Nanobody design against a Uma2 family endonuclease

The target was a Uma2 family endonuclease from unclassified Quinella, possibly a single domain of it.

Target sequence: MATEIFRESYDDYEIIGGEKFMAPSADLWHNTVVINLISTIGVYAKERQLGFVFSDSLDVHFPDGNLFKPDFAFISAANSKIVIDNKHSTIHGVPDMVAEIFSRSTMKRDISVKKDIYERNGVKEYWMIDPWRESISVYLLRDGKFELDEIYFNYTDAELNDLTDAERAAVKFEVPVNVLDGFTVKIKNIFGWWLE

Starting nanobody, numbered sequentially along the chain: QVQLVESGGGLVQAGGSLTLSCVASGRTYRRYVLGWFRQAPGKEREFVAAIPWTVENTNYADSVKGRFTISRDDAKNTVYLQMNSLKPEETAVYYCAATILYSNPYRLDEYGYWGQGTQVTVSS

Modelled complex:
Amino acid sequence: MATEIFRESYDDYEIIGGEKFMAPSADLWHNTVVINLISTIGVYAKERQLGFVFSDSLDVHFPDGNLFKPDFAFISAANSKIVIDNKHSTIHGVPDMVAEIFSRSTMKRDISVKKDIYERNGVKEYWMIDPWRESISVYLLRDGKFELDEIYFNYTDAELNDLTDAERAAVKFEVPVNVLDGFTVKIKNIFGWWLE
Amino acid sequence: QVQLVESGGGLVQAGGSLTLSCVASGRTYRRYVLGWFRQAPGKEREFVAAIPWTVENTNYADSVKGRFTISRDDAKNTVYLQMNSLKPEETAVYYCAATILYSNPYRLDEYGYWGQGTQVTVSS
Repeated sequence: MATEIFRESYDDYEIIGGEKFMAPSADLWHNTVVINLISTIGVYAKERQLGFVFSDSLDVHFPDGNLFKPDFAFISAANSKIVIDNKHSTIHGVPDMVAEIFSRSTMKRDISVKKDIYERNGVKEYWMIDPWRESISVYLLRDGKFELDEIYFNYTDAELNDLTDAERAAVKFEVPVNVLDGFTVKIKNIFGWWLE
Repeated sequence: QVQLVESGGGLVQAGGSLTLSCVASGRTYRRYVLGWFRQAPGKEREFVAAIPWTVENTNYADSVKGRFTISRDDAKNTVYLQMNSLKPEETAVYYCAATILYSNPYRLDEYGYWGQGTQVTVSS
């Protein structure tokens, strides 16, 4: 028998491939990473009126019948029609960018099924965030298919010292937010505690 | 400083199967993409397949798609190349290689660490 983890469940579920799945509770680090995405990408977008960001409690109804609660979603100003005029409603449509932060209980869905569904529905940019390895895998939609653009790591100083000079020079410390042309975020700001 | 050790090469009949292994070690090897390359006699080294340690984002050369499978075992620090339906043209030395750059895992010149190679011979 699989280990049963009591999940604090309200009406908090996703519909993936026609099946209902309960959303797990996130730990402190997962929540911190979500807040860091909002406080970097979201603040940048808000200050420049470039679009909307939403966190993991918002339903996103995809045209194919899938219902997701992405950990982070960005909807550009050009795509603002899917953000309806009623602030007490949800999203019906396709965000320009989503990010999913791996959790112990949802990792299988995030890695395989969700990626395929986001791709088929036309999400332009998808970030798979591993909070344990402190990595961000960036997928960009090209000709209807997600292509992995790059994997970014929050290297420790010890790890950087282990690299060759050529490797160290090639390390990318800033992650481009491709849906926000010209904007990058420092990976240390995504994987950072607020009091350090 | 990544060290790579290949094994599993040998002689196999055309249509047969063989599994190559690459054991990785070093402080930072899990930040790398591991790739397999091969070099037939008189030919340039060519890409076969690649996998990062973080995600199941596999890449294959067109010539091996559907016949070869790259996989990893995180507990054993090992990357495998399962080769099925082998052709005599696939006789080569197979090399495991590592790079920290994933944006173009096909490029030979991006790989900074190489194993010693393992010989695969496919007889007709």

All structures and binding outcomes described here were computed, and none was measured.

Round 1 applied Arg27Tyr/Ser103Phe to the starting design, and predicted affinity decreased sharply. Arg27 in CDR1 had formed a salt bridge with the target's Asp162, while Ser103 in CDR3 had made a backbone hydrogen bond with the target's Glu150. The variant could not be placed reliably on the target, and the two replacements could not be judged separately. The starting design remained the incumbent.

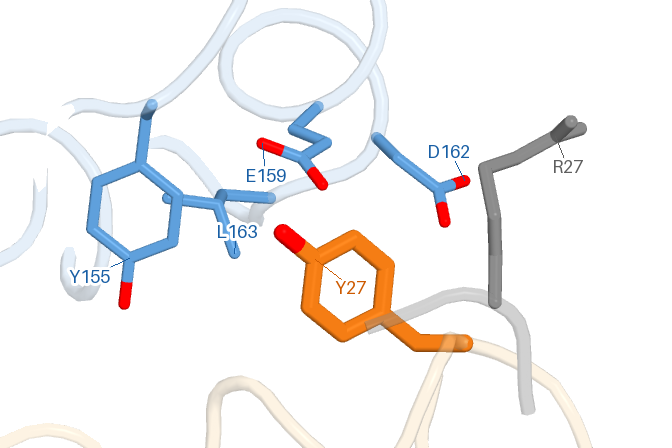
Arg27Tyr near target residues Glu159, Asp162 and Leu163, with the old side chain gray, the new one orange and the target's residues blue. Dashes in these pictures mark polar contacts in a single prediction; the description keeps to bonds found in a majority of the models.

In round 2, Tyr32Lys in CDR1 was predicted to impair binding and was dropped. The tyrosine had rested against the target's Leu163 and Glu167 and hydrogen-bonded to the latter. Lysine made a salt bridge with Glu167, but the binder shifted and its contacts rearranged. A complementary charge apparently could not substitute for a ring offering both a broad surface and a hydroxyl.

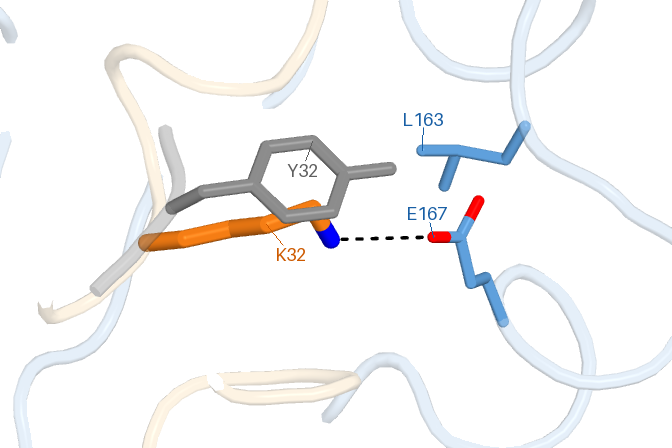
Tyr32Lys beside the target's Leu163 and Glu167.

Round 3 tried Arg31Ser/Thr54Arg, which scored far below the incumbent in predicted binding and was discarded. Arg31 in CDR1 had lain across the target's Phe153 and Tyr155, paired with Glu159 and hydrogen-bonded to the backbone of Arg133. Thr54 in CDR2 had touched Arg133 and Phe153. No dependable pose emerged. Serine lacks arginine's reach and charge, and the new Arg54 may have repelled the target's Arg133.

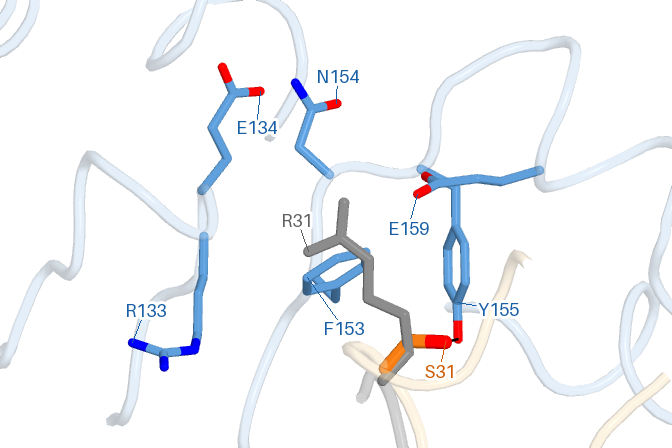
Arg31Ser with target residues Arg133, Phe153, Tyr155 and Glu159.

With Arg31Thr/Tyr32Leu/Thr54Ser/Leu101Phe in round 4, predicted affinity decreased, and the incumbent stayed. Thr31 kept contact with the target's aromatic pair and hydrogen-bonded to Tyr155, while the salt bridge with Glu159 passed to the binder's Arg30. Leu32 lost steady contact with the target. Ser54 kept threonine's partners, and Phe101 in CDR3 settled against the target's Ala170. These gains may have been too small to offset the losses in CDR1.

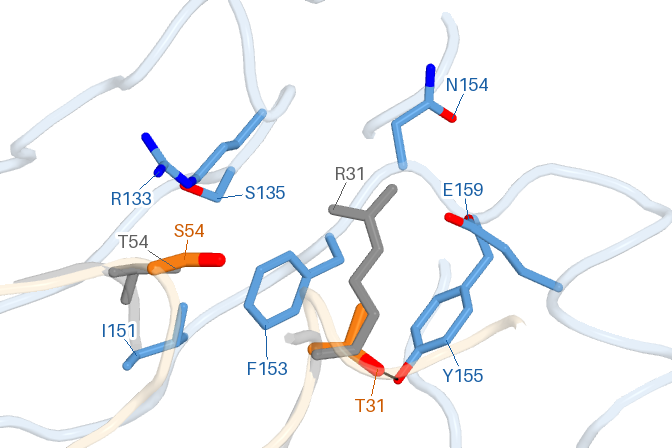
Arg31Thr and Thr54Ser near the target's Arg133, Phe153, Tyr155 and Glu159.

Arg27Asn/Arg31Ile, in round 5, was predicted to diminish binding greatly and was rejected. It removed the positive charges that had paired with the target's Asp162 and Glu159, and its position on the target was uncertain. Loss of attraction to this acidic helix was a plausible cause.

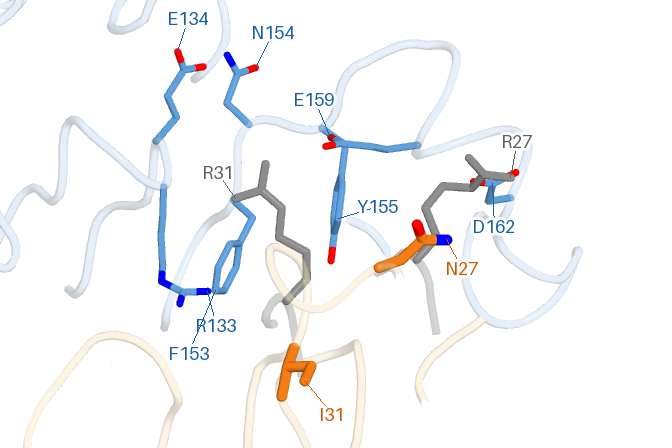
Arg27Asn and Arg31Ile with target residues Phe153, Tyr155, Glu159 and Asp162.

Round 6 introduced Tyr102Trp in CDR3, which was predicted to improve binding and became the incumbent. Like tyrosine, tryptophan lay against the target's Leu148 and Ile151 and made a backbone hydrogen bond with Glu150. It also hydrogen-bonded to the backbone of Leu148. The indole probably suited this strand because it combines a large nonpolar face with an NH able to donate to a backbone carbonyl.

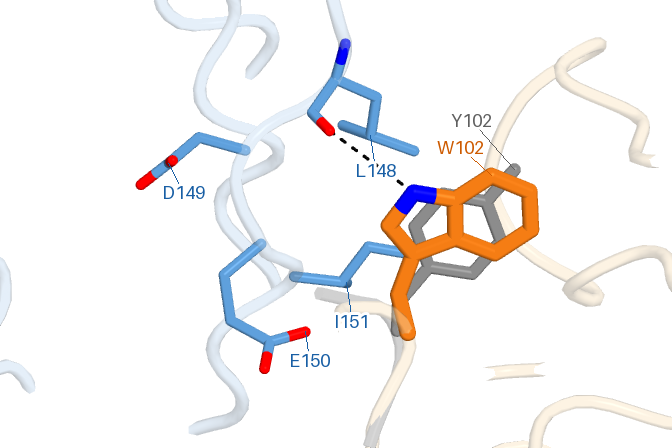
Tyr102Trp along the target's Leu148, Asp149, Glu150 and Ile151.

In round 7, predicted affinity decreased steeply with Arg31Asp, which was not kept. Arginine had paired with the target's Glu159, covered Phe153 and Tyr155, and reached the backbone of Arg133 and Asn154. The variant had no trustworthy pose, but a short, negative side chain would be expected to cover the rings poorly and repel the glutamate.

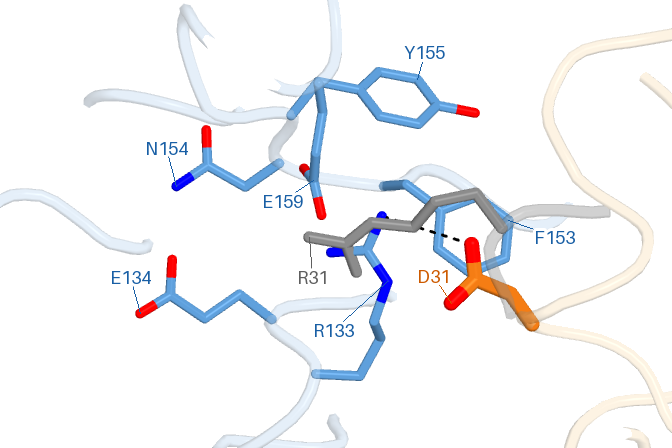
Arg31Asp among target residues Arg133, Phe153, Asn154, Tyr155 and Glu159.

Round 8 brought Thr54Val/Asn57Tyr into CDR2. The pair was predicted to boost binding and was carried forward. In the incumbent, Thr54 had touched the target's Phe153, and valine reached Ile151 as well. Exchanging a hydroxyl for a methyl at nearly constant size plausibly suited these nonpolar neighbors. Tyr57 gave up asparagine's hydrogen bond to the target's Tyr139, but stayed against Tyr139 and Leu148 and extended to Glu147. Either replacement could have supplied the gain.

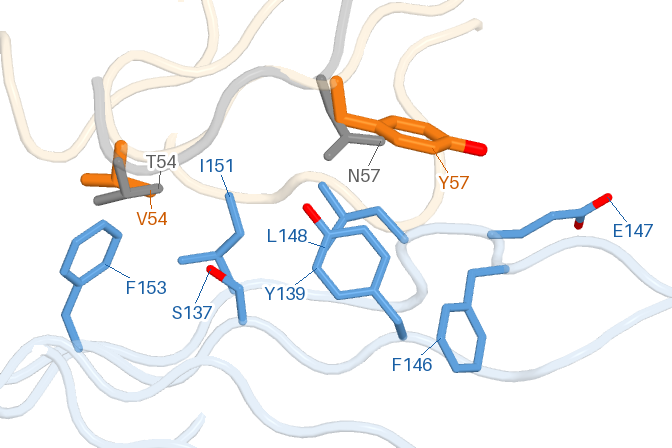
Thr54Val and Asn57Tyr with the target's Tyr139, Glu147, Leu148, Ile151 and Phe153.

Val54Phe, in round 9, scored far below the incumbent in modelled binding, so valine stayed. Phenylalanine met the same target residues, Ile151 and Phe153, but the binder's Trp102 lost its hydrogen bonds to Leu148 and Glu150, and Tyr57 left Glu147. The ring was probably too bulky, easing neighboring parts of the binder away from the strand.

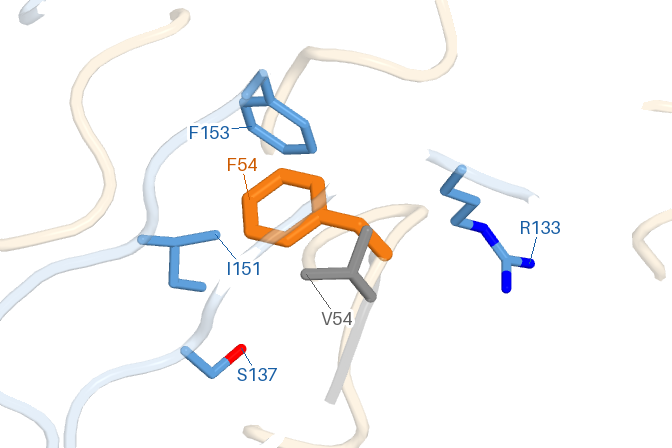
Val54Phe near target residues Arg133, Ser137, Ile151 and Phe153.

Round 10 tested Leu101Val/Trp102Phe, which was predicted to impair binding severely and was set aside. Leu101 had touched the target's Lys172, whereas valine found no lasting partner. Phe102 sat against the target's Ile151 and Phe153, without tryptophan's hydrogen bonds to Leu148 and Glu150. This suggested that an aromatic ring alone was insufficient, although the shorter residue at 101 may have contributed.

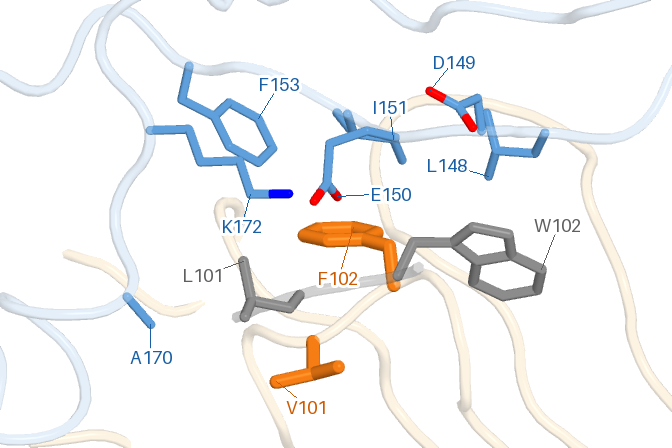
Leu101Val and Trp102Phe with the target's Leu148, Glu150, Ile151, Phe153 and Lys172.

For Thr28Arg/Ser103Lys in round 11, predicted affinity decreased markedly, leaving the incumbent in place. Arg28 in CDR1 added a salt bridge with the target's Glu159, which threonine had merely touched. Lys103 traded serine's hydrogen bonds with the target's Glu150 for a salt bridge. Meanwhile, the binder's Arg31 lost contact with Tyr155, and Tyr32 lost its hydrogen bond to Glu167. The long side chains may have formed their ion pairs at the expense of the existing fit.

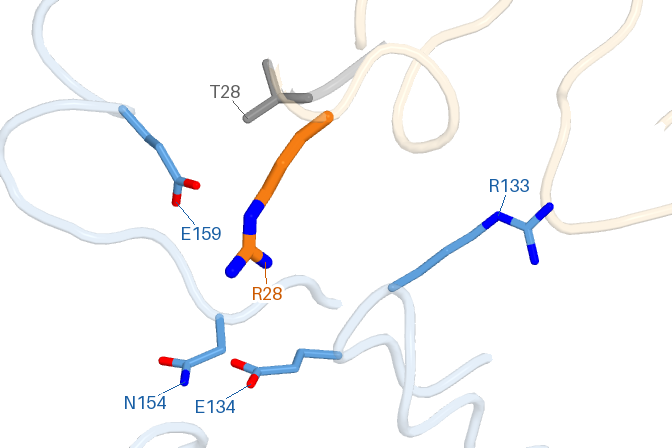
Thr28Arg near the target's Arg133, Asn154 and Glu159, with the old binder superimposed on the new pose.

Round 12 combined Arg31Lys/Tyr57Thr/Asp109Glu/Gly112Ala, which was predicted to improve binding and became the incumbent. Lys31 lost arginine's hydrogen bond to the backbone of the target's Arg133, but preserved the contacts with Phe153 and Tyr155 and the salt bridge with Glu159. Thr57 let go of Glu147 and restored a hydrogen bond to Tyr139. In CDR3, position 109 had no stable target contact before or after, while Ala112 reached the target's Glu167, which glycine had not. The benefit could not be assigned to any one replacement.

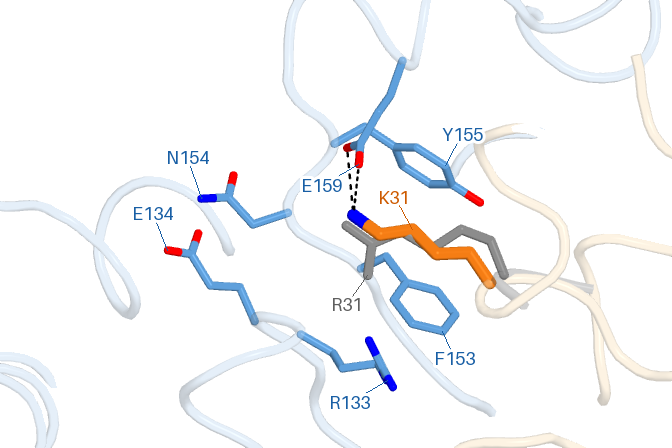
Arg31Lys with target residues Arg133, Phe153, Tyr155 and Glu159.

In round 13, Arg30Gly/Glu56Asp/Ile100Leu/Leu101Asn was predicted to diminish binding and was not adopted. Gly30 removed a positive charge close to the target's Arg133, and Leu100 touched Glu167 as isoleucine had. Asp56 and Asn101 lost only fleeting contacts. However, the binder's Trp102 lost contact with the target's Ile151 and its backbone hydrogen bond with Glu150. The replacements just before it may have reshaped CDR3, outweighing any relief of charge repulsion.

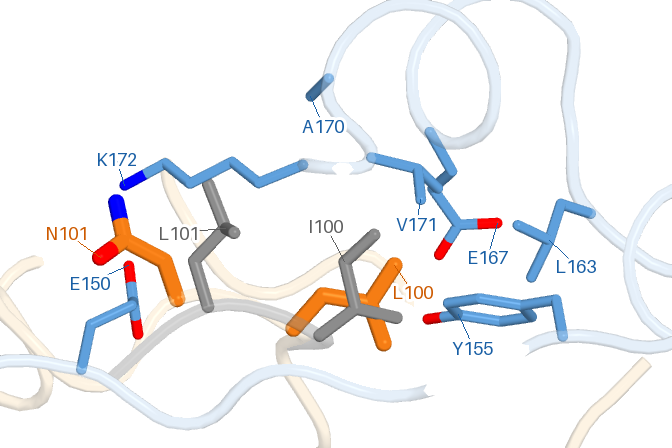
Ile100Leu and Leu101Asn near the target's Glu150, Glu167, Ala170 and Lys172.

Leu101Asn/Trp102Tyr, in round 14, scored well below the incumbent, a large predicted loss, and was discarded. Asn101 again had no steady partner. Tyr102 lay against the target's Ile151 and Phe153 without bonding to Leu148 or Glu150, and Ala112 left Glu167. Since tyrosine had bonded to Glu150 in the starting design, the surrounding replacements probably influenced where its ring settled.

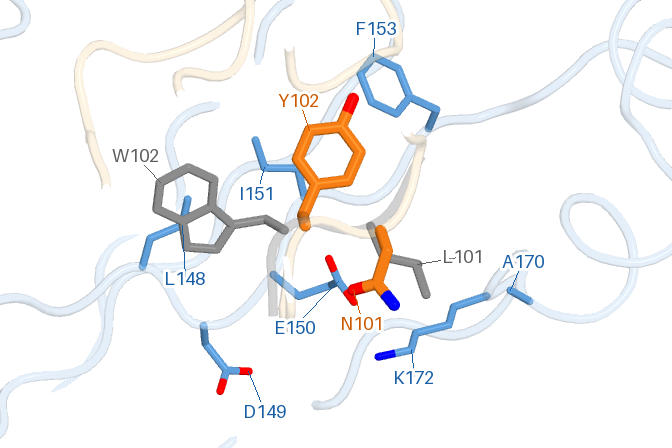
Leu101Asn and Trp102Tyr with target residues Leu148, Glu150, Ile151 and Phe153.

Round 15 made the single replacement Lys31Ile. Predicted affinity decreased greatly, and lysine was retained. Isoleucine only grazed the target's Phe153, losing Tyr155 and the salt bridge with Glu159. The binder moved, and its Tyr32 no longer hydrogen-bonded to Glu167. Nonpolar character alone seemed inadequate at a site that suited a long chain ending in a positive charge.

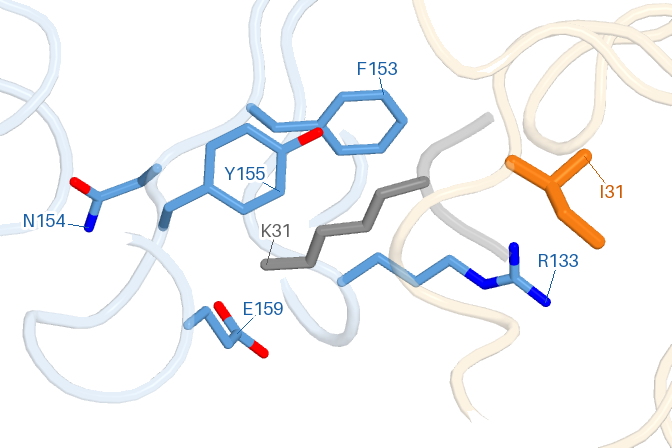
Lys31Ile beside the target's Phe153, Tyr155 and Glu159.

In round 16, Tyr32Ile/Trp102Arg was predicted to impair binding heavily and was rejected. It removed the tyrosine bonded to the target's Glu167 and the tryptophan lying along Leu148, Glu150 and Ile151. No convincing complex was obtained, perhaps because both aromatic anchors were lost at once.

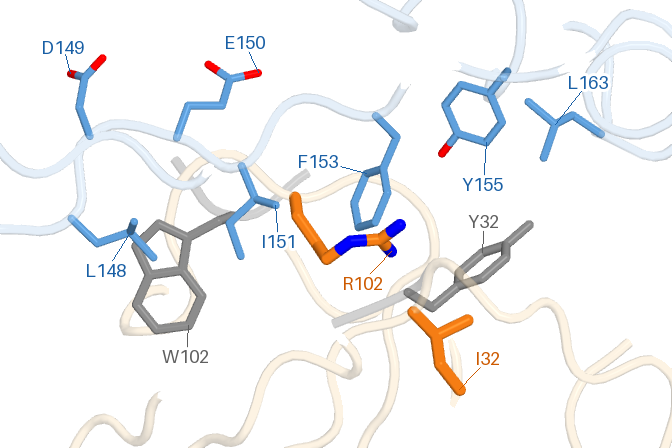
Tyr32Ile and Trp102Arg with target residues Leu148, Glu150, Ile151, Tyr155 and Leu163.

The best design was the incumbent from round 12, carrying Arg31Lys/Thr54Val/Asn57Thr/Tyr102Trp/Asp109Glu/Gly112Ala relative to the start. Its predicted binding was far stronger than that of the starting nanobody, and its interface was modelled with confidence.

Final sequence: QVQLVESGGGLVQAGGSLTLSCVASGRTYRKYVLGWFRQAPGKEREFVAAIPWVVETTNYADSVKGRFTISRDDAKNTVYLQMNSLKPEETAVYYCAATILWSNPYRLEEYAYWGQGTQVTVSS

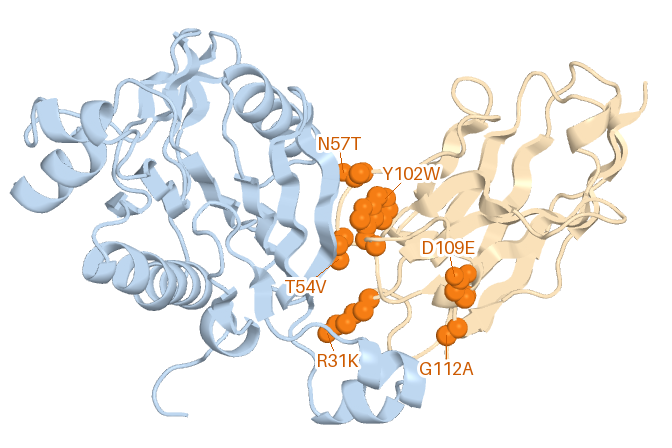
The whole final complex, with the target pale blue, the binder pale orange and side chains differing from the start as orange spheres.

On the target's strands, the predictions favored tryptophan at binder position 102, covering Leu148 and Ile151 and hydrogen-bonding to Leu148 and Glu150, with serine beside it at 103. They favored a compact side chain such as valine at 54, against Ile151 and Phe153. Position 57, facing Tyr139 and Leu148, was more tolerant, with both tyrosine and threonine appearing in designs of higher predicted affinity.

Toward the target's acidic helical region, the predictions favored lysine or arginine at binder position 31, spanning Phe153 and Tyr155 to reach Glu159, and tyrosine at 32, bonded to Glu167. Arg27 near Asp162 and Leu101 in CDR3 also stayed, though neither was tested alone. The predictions argued against an acidic or branched nonpolar residue at 31, lysine at 32, a bulky ring at 54, and added salt bridges that came at the cost of established packing and hydrogen bonds.